The target is the polymorphic toxin type 50 domain-containing protein from Staphylococcus xylosus.

Target sequence: MNKQSQEKHRPGTNQYKDKVEKMKSTGYQPSIIDVSDTELEDVILSNHGKGDVLVTGKGSFKKTEVLDFGKVIGKSYVNGEYVETKFGKVHYSKTGTHVVPFIYG

Starting antibody Fv, numbered sequentially along each chain: VH: EVQLVQSGAEVKKPGESLRISCKGSGYTFTGFYITWVRQMPGKGLEWMGRIYPDDSDTNYSPSFQGHVTISADKSISTAYLQWSSLKASDTAMYYCARNLYPGSFLIYYWGQGTLVTVSS VL: DIQMTQSPSSLSASVGDRVTITCRASQSIGRFLNWYQQKPGKAPKLLIYAASILQSGVPSRFSGSGSGTDFTLTISSLQPEDFATYYCQQTQNEDVLTFGQGTKVEIK

Co-folded model of the target and the binder:
Amino acid sequence: MNKQSQEKHRPGTNQYKDKVEKMKSTGYQPSIIDVSDTELEDVILSNHGKGDVLVTGKGSFKKTEVLDFGKVIGKSYVNGEYVETKFGKVHYSKTGTHVVPFIYG
Amino acid sequence: EVQLVQSGAEVKKPGESLRISCKGSGYTFTGFYITWVRQMPGKGLEWMGRIYPDDSDTNYSPSFQGHVTISADKSISTAYLQWSSLKASDTAMYYCARNLYPGSFLIYYWGQGTLVTVSS
Amino acid sequence: DIQMTQSPSSLSASVGDRVTITCRASQSIGRFLNWYQQKPGKAPKLLIYAASILQSGVPSRFSGSGSGTDFTLTISSLQPEDFATYYCQQTQNEDVLTFGQGTKVEIK
């Protein structure tokens, strides 16, 4: 997992606090991951490439896919409230992987 | 309430320049994408491109890359669509639109449209 | 780029009819598919996102189905206010969000 990126979604970390401050003017808050990195990694290892993949403007793999994690993994802030979700947008990078709670739409 | 108010209808001749505007209100303008959509008379919707006004990060459909310029002035909460040299084929309705919430590309809020007519 | 093809291009129907509109993507797009309704002289209105999820305030006679390449919008019992043009849109490509060419639903 990319620890720096993942911690932006974990309350109590400096990364989360920084993201809250950056988003303050919008009236929105960062999404929150409620499960461990190990739980996320286990599902990713078993299911990578089987989700809904995203592409770049040129049609190549954007190193991102939406996976169904089978249980609630966190929540996204939409329309002024947090909404729980079992879906995560998985961002793959050379420095590691991170998961953002995802609501289709 | 979120509103996108576009500039009025335009009648132009081929070769003239034009800039049309889309003013956002009722929300933090820099926190959301503005998308431009073309609709030629009797035709369907065409996604032209979008801008993130905070840093002017801009994406264009290949069909419109190099043919229009999308820009924004965040100090007055306004996005622009502009041509340096209009063609008759630019005759269309142009909509601006905003995504529903941050982190989504789901277009939900629409301007009223700006009709651009280009004829000799 | 991802091309979206709607079928039919137009149709005529009566109030109360069941109407089915299809949308085909040139490649698998998962569930990254929206439907919009546009009435003459008006901006489009979002009906359905994620292929099958109704936007708030949309009547339950509208439904969407499909994933991958083939998608369907269904109106179970057509109402007078449903005579409009319907567009699908893919969002798998977050940098170029292509619309289908539209399906016009007209009164018979």
């Amino acid at each position: 997992m990319n620890k720096q990126s993942q911690e932006k979604h974990r309350p109590g970390t400096n990364q989360y606090k920084d993201k809250v401050e950056k988003m303050k003017s919008t009236g929105y808050q960062p999404s929150i991951i409620d499960v461990s990195d190990t739980e996320l990694e286990d599902v990713i290892l078993s299911n990578h490439g089987k989700g809904d993949v995203l592409v770049t403007g040129k049609g190549s793999f954007k190193k991102t896919e939406v996976l169904d994690f089978g249980k609630v993994i966190g929540k996204s802030y939409v329309n002024g409230e947090y909404v729980e979700t079992k879906f995560g947008k998985v961002h793959y990078s050379k420095t590691g992987t991170h998961v953002v709670p995802f609501i289709y739409g | 309430e979120v509103q996108l108010v576009q500039s009025g209808a335009e009648v132009k001749k081929p070769g003239e320049s034009l800039r049309i505007s889309c003013k956002g209100s009722g929300y933090t303008f820099t926190g959301f994408y503005i998308t431009w959509v073309r609709q030629m008379p009797g035709k369907g919707l065409e996604w032209m491109g979008r801008i993130y006004p905070d840093d002017s990060d801009t994406n264009y459909s290949p069909s419109f890359q190099g043919h229009v310029t999308i820009s924004a002035d965040k100090s007055i909460s306004t996005a622009y669509l502009q041509w340096s040299s209009l063609k008759a084929s630019d005759t269309a309705m142009y909509y601006c639109a905003r995504n529903l919430y941050p982190g989504s590309f789901l277009i939900y809020y629409w301007g009223q449209g700006t009709l651009v007519t280009v004829s000799s | 780029d991802i091309q979206m093809t709607q079928s039919p291009s137009s149709l005529s129907a009566s109030v109360g009819d069941r109407v089915t509109i299809t949308c085909r993507a040139s490649q698998s797009i998962g569930r990254f598919l929206n439907w919009y309704q546009q009435k003459p002289g008006k901006a489009p209105k979002l009906l359905i996102y994620a292929a099958s999820i109704l936007q708030s305030g949309v009547p339950s006679r509208f439904s969407g189905s499909g994933s991958g390449t083939d998608f369907t919008l269904t109106i179970s019992s057509l109402q007078p206010e449903d005579f409009a043009t319907y567009y699908c849109q893919q969002t798998q490509n977050e940098d170029v969000l292509t619309f289908g060419q539209g399906t016009k639903v007209e009164i018979k």

All structures and binding outcomes here are computed by a model rather than measured.

## Candidate 1: CDR-H3

What does H:Y101R do? (H: and L: mark the antibody's heavy and light chains; residue numbers without a prefix belong to the target.)

Result: It is predicted to bind better than the start and becomes the working design. Like tyrosine, arginine lies against Y28 and V78 and hydrogen-bonds to the I103 backbone. Its long stem and polar tip can fill both roles, but the contacts do not explain the gain.

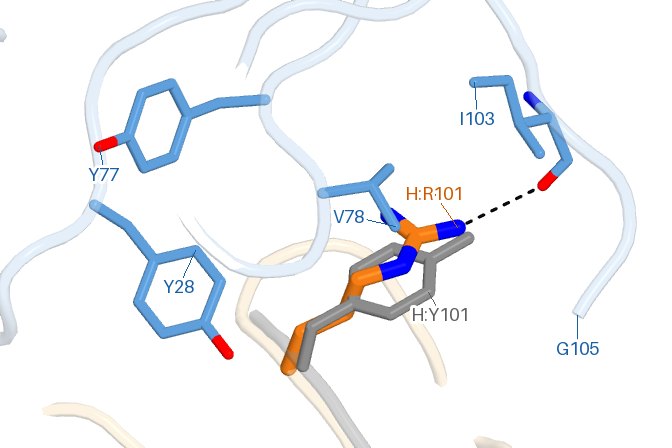
H:Y101R near Y28, V78 and I103, with the old side chain in gray, the new one in orange and target residues in blue. The close-ups each come from a single predicted structure, whose polar contacts are dashed; some don't hold up in repeat predictions, and the text doesn't count them.

## Candidate 2: Two CDR-H3 positions

How does H:R101F/H:L106N fare?

Result: It ranks far worse, and the model cannot place the antibody reliably. Phenylalanine lacks the polar tip that tyrosine and arginine share, while asparagine replaces a leucine that rested against G105. Either change could be responsible.

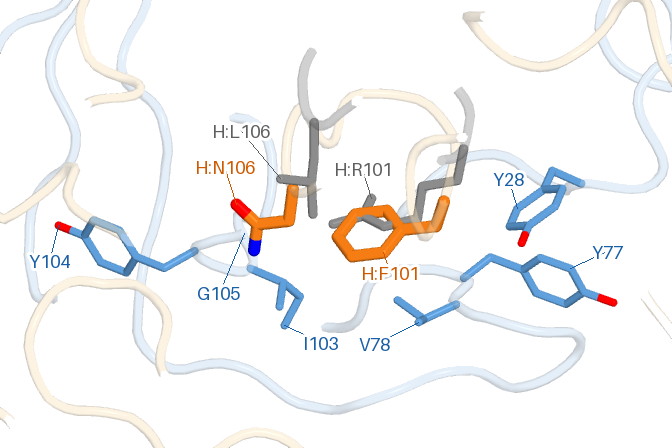
H:R101F/H:L106N with Y28, V78, I103 and G105.

## Candidate 3: CDR-H1 and CDR-H3

What follows from H:F32Q/H:S104A?

Result: The predicted effect is negative. The H:F32 ring covered T26 and Y28, whereas glutamine finds no lasting partner. Alanine lacks the hydroxyl of H:S104, and the hydrogen bond to the G105 backbone disappears. New bonds to S25 apparently do not compensate.

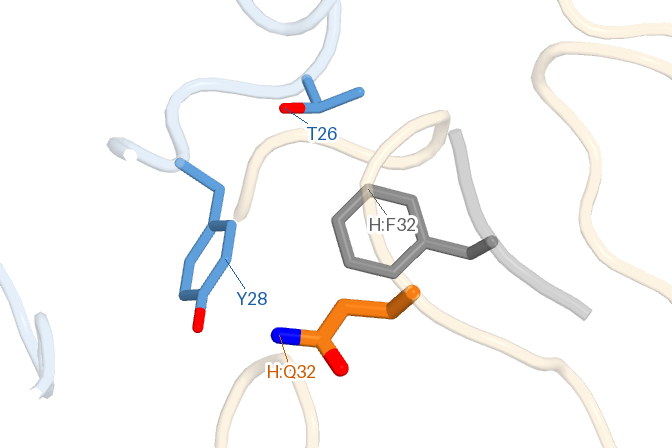
H:F32Q beside T26 and Y28.

## Candidate 4: CDR-H1

Does H:T30L make a difference?

Result: Predicted binding is about the same, and the change is not kept. Neither threonine nor leucine stays in contact with the target in this pose, so the added hydrophobic surface has nothing to cover.

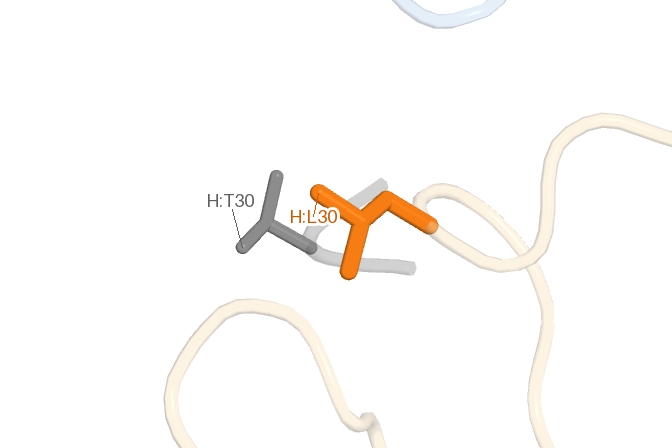
H:T30L, with no target residue near enough to draw.

## Candidate 5: A ring in CDR-H3

What happens with H:P102Y?

Result: It ranks about level with the working design, which stays. Proline sat against Y28; tyrosine meets V78 instead, and the pose shifts. H:T30 and H:D54 gain hydrogen bonds to S25, and H:S104 gains one to Y104, but H:T28 leaves S25 and H:F32 leaves Y28. Gains and losses may cancel.

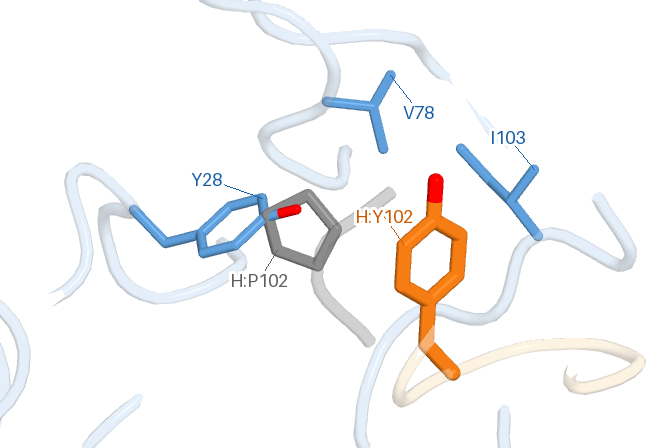
H:P102Y with Y28, V78 and I103, the old binder overlaid on the new pose.

## Candidate 6: CDR-L3

What is the effect of L:D95A?

Result: The change is computed to be unfavorable. Aspartate sits against G57 and hydrogen-bonds to its backbone, while alanine only grazes it. Glycine offers no side chain to grip, so a polar group that reaches its backbone probably matters.

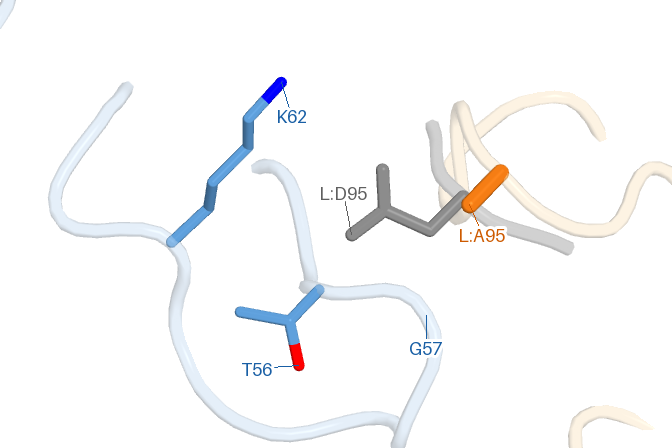
L:D95A near T56, G57 and K62.

## Candidate 7: Charges in CDR-L1

How does L:G30D/L:R31L compare?

Result: It is predicted to bind worse. Leucine still touches Y104 but gives up arginine's hydrogen bond to it and the salt bridge with D52. The new aspartate bonds to Y104, yet brings a negative charge close to D52. Trading attraction for repulsion is a plausible cause, though the two changes are not separated.

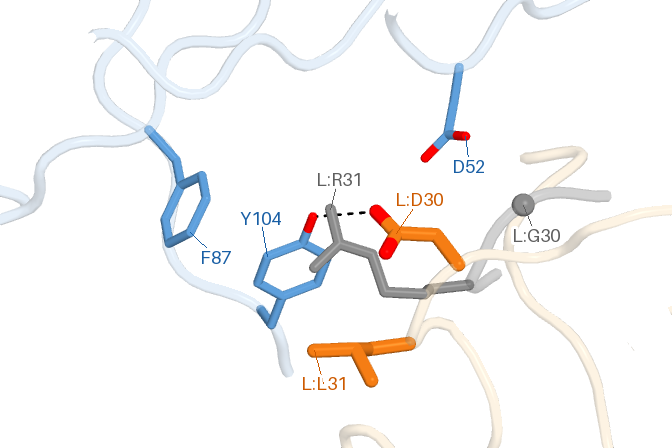
L:G30D/L:R31L with D52, F87 and Y104.

## Candidate 8: Around Y28

What comes of H:F32T/H:P102F?

Result: The predicted effect is strongly negative, with no dependable pose. Both original residues lay against Y28. Threonine shrinks one partner while phenylalanine enlarges the other and removes proline's backbone constraint, which may upset the fit.

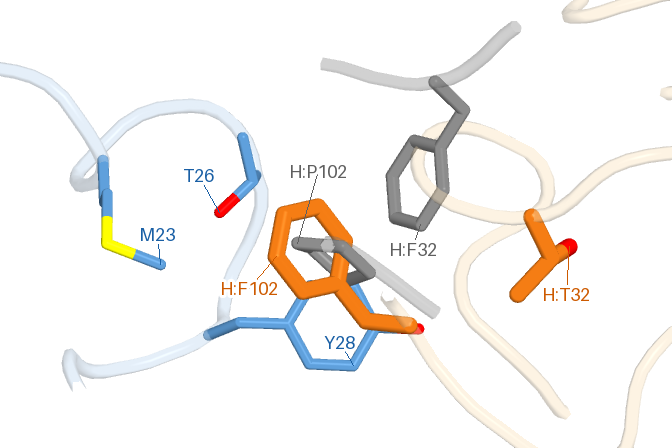
H:F32T/H:P102F near M23, T26 and Y28.

## Candidate 9: A pair in CDR-H3

Where does H:L100N/H:P102Y rank?

Result: It ranks better, and both changes enter the working design. Tyrosine now contacts both Y28 and V78, and the H:G31 backbone hydrogen-bonds to Y28, although H:F32 loses that residue. H:T30 and H:D54 take over from H:T28 at S25.

H:P102Y alone was neutral, so H:L100N contributes, by itself or together with the tyrosine. Leucine only brushed Y28 and asparagine only brushes G105, suggesting an indirect effect on loop shape.

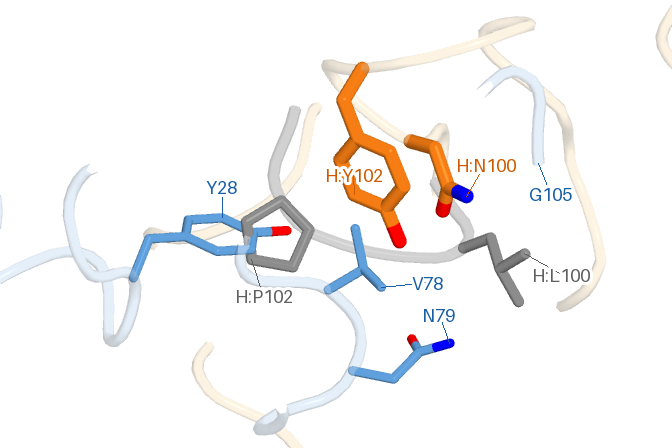
H:L100N/H:P102Y with Y28, V78 and G105, the old binder overlaid on the new pose.

## Candidate 10: Two leucines

What does H:T30L/H:I107L do?

Result: The pair is computed to be favorable and is carried forward. H:L30 rests against S25, replacing threonine's hydrogen bond to that backbone. H:Y52 and H:D54 settle against T26, and H:R101 regains Y28, while H:S104 loses its hydrogen bonds to Y104.

H:T30L was neutral earlier, but the position now reaches the target, which may give leucine a use. H:I107L makes no lasting contact, yet could reshape CDR-H3, so neither change earns sole credit.

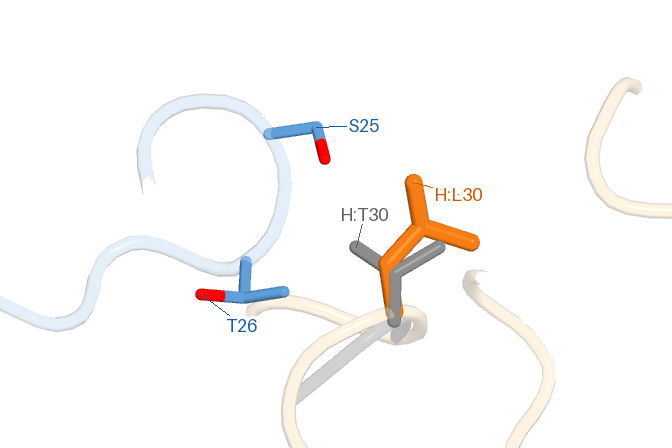
H:T30L beside S25 and T26.

## Candidate 11: Moving a glycine

How does H:G103I/H:S104G fare?

Result: This candidate ranks worse. Isoleucine adds packing against I103 and G105, which glycine hardly reached. Removing the serine side chain preserves the backbone bond with I103, but contacts with F102 and Y104 and the hydrogen bond to G105 go. H:G31 and H:R101 also let go of Y28. These losses may outweigh the added packing.

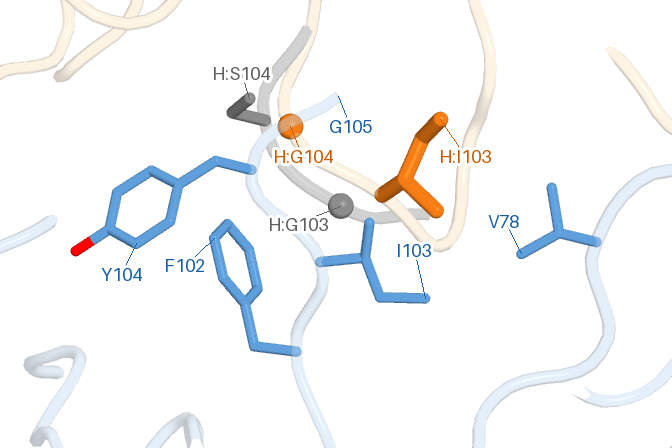
H:G103I/H:S104G with F102, I103, Y104 and G105.

## Candidate 12: CDR-H2

What follows from H:D54P?

Result: It is predicted to bind far worse. Aspartate hydrogen-bonded to S25 and lay against T26; proline does neither, and neighboring H:Y52 loses T26 too. Proline has no polar side chain and restricts the backbone, so it probably disturbs the loop's fit to this helix.

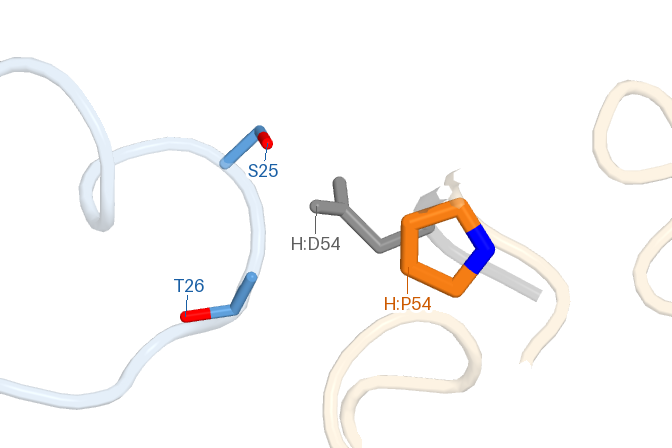
H:D54P near S25 and T26.

## Candidate 13: A ring in CDR-L3

Does L:V96Y matter?

Result: The computed effect is roughly neutral, and valine stays. Neither residue holds a contact with the target, so the larger ring seems tolerated without adding to the interface.

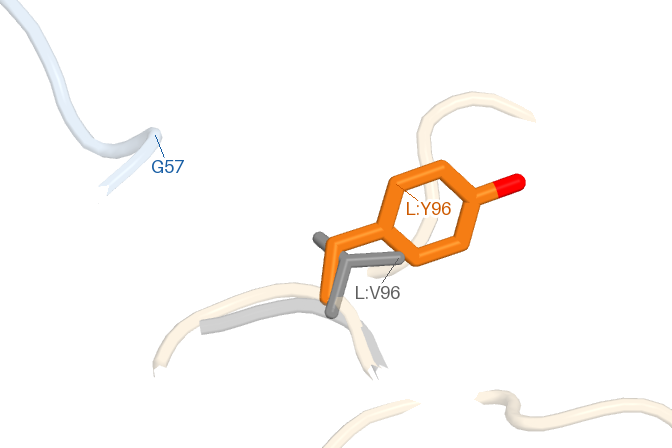
L:V96Y with G57.

## Candidate 14: CDR-L1

What is the effect of L:F32L?

Result: The change is computed to be highly unfavorable. Phenylalanine spans D52, V53, L54, F102 and Y104, whereas leucine reaches only D52. Adjacent L:R31 also stops packing against Y104. Hydrophobicity alone appears insufficient here: the site seems to need a broad, flat ring.

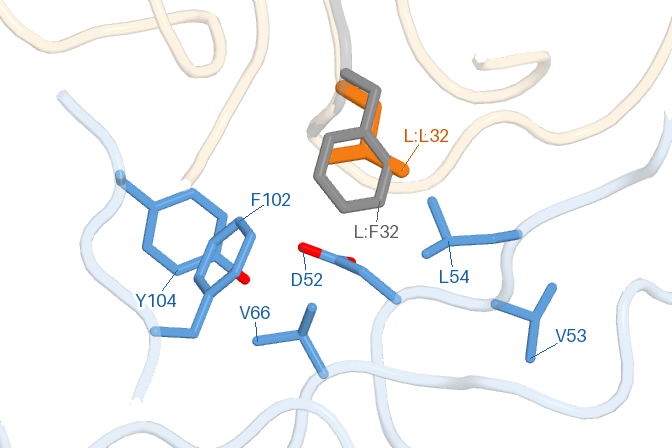
L:F32L with D52, V53, L54, F102 and Y104.

## Candidate 15: Two glutamates

What happens with H:S104E/L:I53E?

Result: It ranks far worse and yields no trustworthy pose. H:S104 fitted closely along F102 to G105, while L:I53, in CDR-L2, only skimmed Y104. Glutamate may be too long for the serine's place, and two negative charges may be costly near this largely hydrophobic stretch.

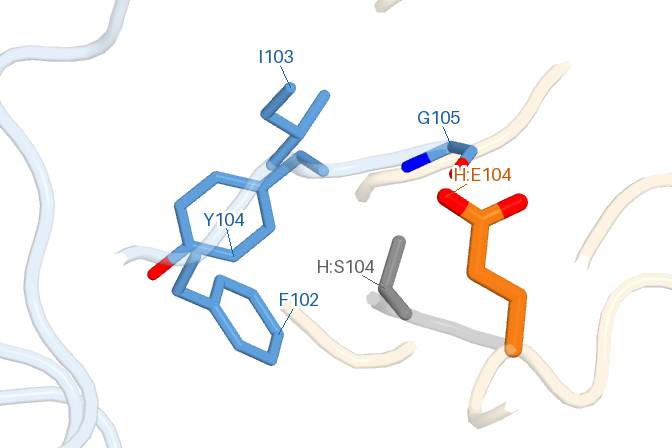
H:S104E with F102, I103, Y104 and G105, the variant overlaid on the earlier design's pose.

## Candidate 16: CDR-H1 and CDR-H2

How does H:L30N/H:D54R compare?

Result: The predicted effect is strongly negative. Asparagine scarcely meets S25, where leucine packed. Arginine still hydrogen-bonds to S25 but loses T26, as does H:Y52. H:D54P also gave up both T26 contacts, hinting that close packing matters beyond the hydrogen bond, though H:L30N may share the blame.

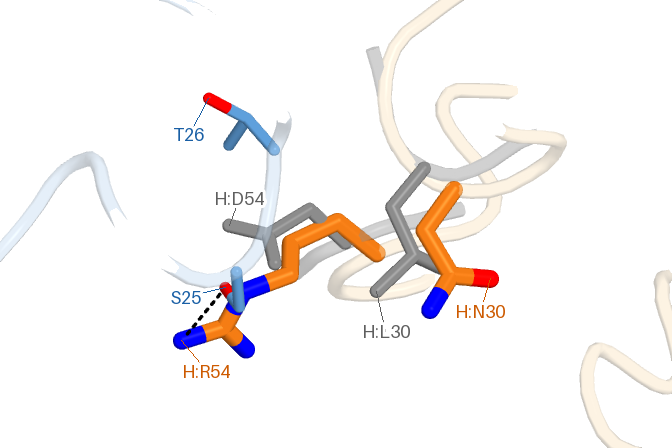
H:L30N/H:D54R beside S25 and T26.

## Candidate 17: Neighbors in CDR-L3

What comes of L:Q92W/L:N93P?

Result: The pair is predicted to bind far worse, and its placement is uncertain. Glutamine and asparagine ran along V53 to G57, hydrogen-bonding to the backbone of V53, V55 and G57. Bulky tryptophan and proline, which has no backbone NH, probably cannot keep that close alignment.

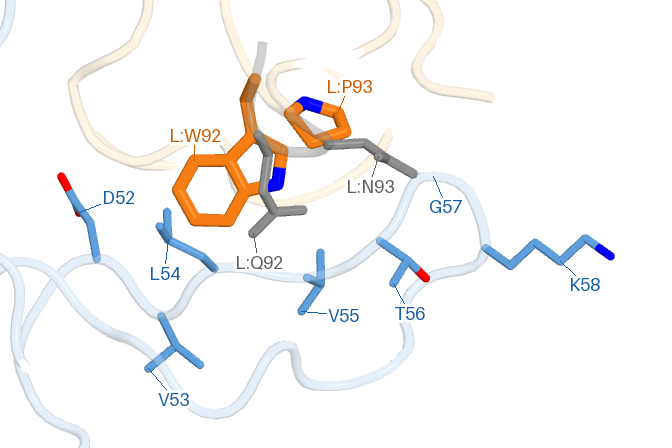
L:Q92W/L:N93P with the target stretch from D52 to K58.

## Candidate 18: CDR-H1 and CDR-L1

Where does H:T28L/L:R31M rank?

Result: It ranks far worse, without a reliable pose. Leucine replaces a smaller threonine that touched T26. Methionine is long like arginine but cannot form the salt bridge with D52. Both candidates that remove L:R31 fare poorly, which suggests it matters, although each carries a second change.

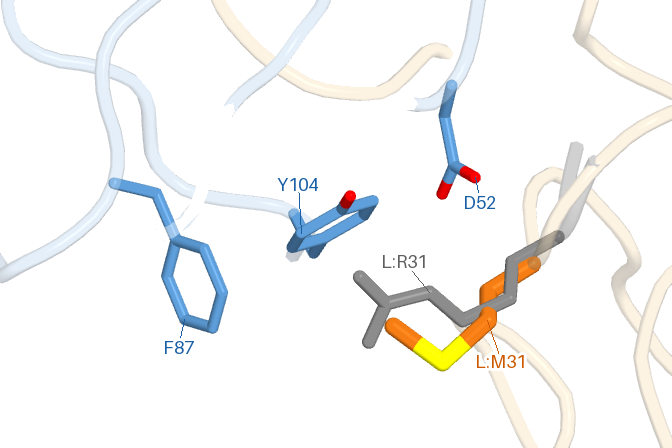
L:R31M near D52, F87 and Y104.

## What the predictions favor

The best design overall is candidate 10, predicted to bind far better than the start, with a confidently modelled interface. It carries H:T30L/H:L100N/H:Y101R/H:P102Y/H:I107L and an unchanged light chain.

Final sequence: VH: EVQLVQSGAEVKKPGESLRISCKGSGYTFLGFYITWVRQMPGKGLEWMGRIYPDDSDTNYSPSFQGHVTISADKSISTAYLQWSSLKASDTAMYYCARNNRYGSFLLYYWGQGTLVTVSS VL: DIQMTQSPSSLSASVGDRVTITCRASQSIGRFLNWYQQKPGKAPKLLIYAASILQSGVPSRFSGSGSGTDFTLTISSLQPEDFATYYCQQTQNEDVLTFGQGTKVEIK

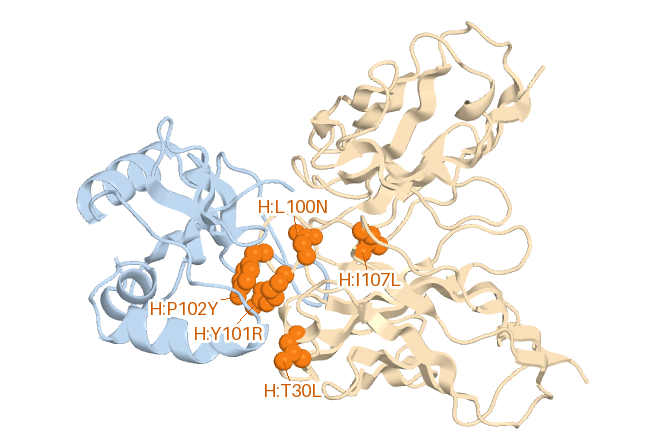
The final complex, with the target in pale blue, the binder in pale orange and side chains that differ from the start as orange spheres.

On the light chain, the predictions favor an aromatic ring at L:F32, between the D52 to L54 stretch and F102 and Y104, and a polar group at L:D95 for the G57 backbone. Single changes support both. Paired changes suggest keeping the positive L:R31 opposite D52, and the amides L:Q92 and L:N93 along V53 to G57. L:E94, never varied, forms a salt bridge with K89.

On the heavy chain, the helix bearing S25 and T26 appears to suit a short polar residue at H:D54, flanked by packing from H:L30 and H:Y52. Y28 is met by the long H:R101 and the aromatic H:Y102, which also reaches M23; that tyrosine is favored in company with H:N100. Along F102 to G105, the small, hydrogen-bonding H:S104 seems preferred, although it is only ever changed in pairs.

The predictions argue against shrinking L:F32, stripping the polar group from L:D95 and putting proline at H:D54. More tentatively, they disfavor negative charge near D52 or the target's C-terminal stretch, and bulky or rigid residues where CDR-L3 follows the target's backbone.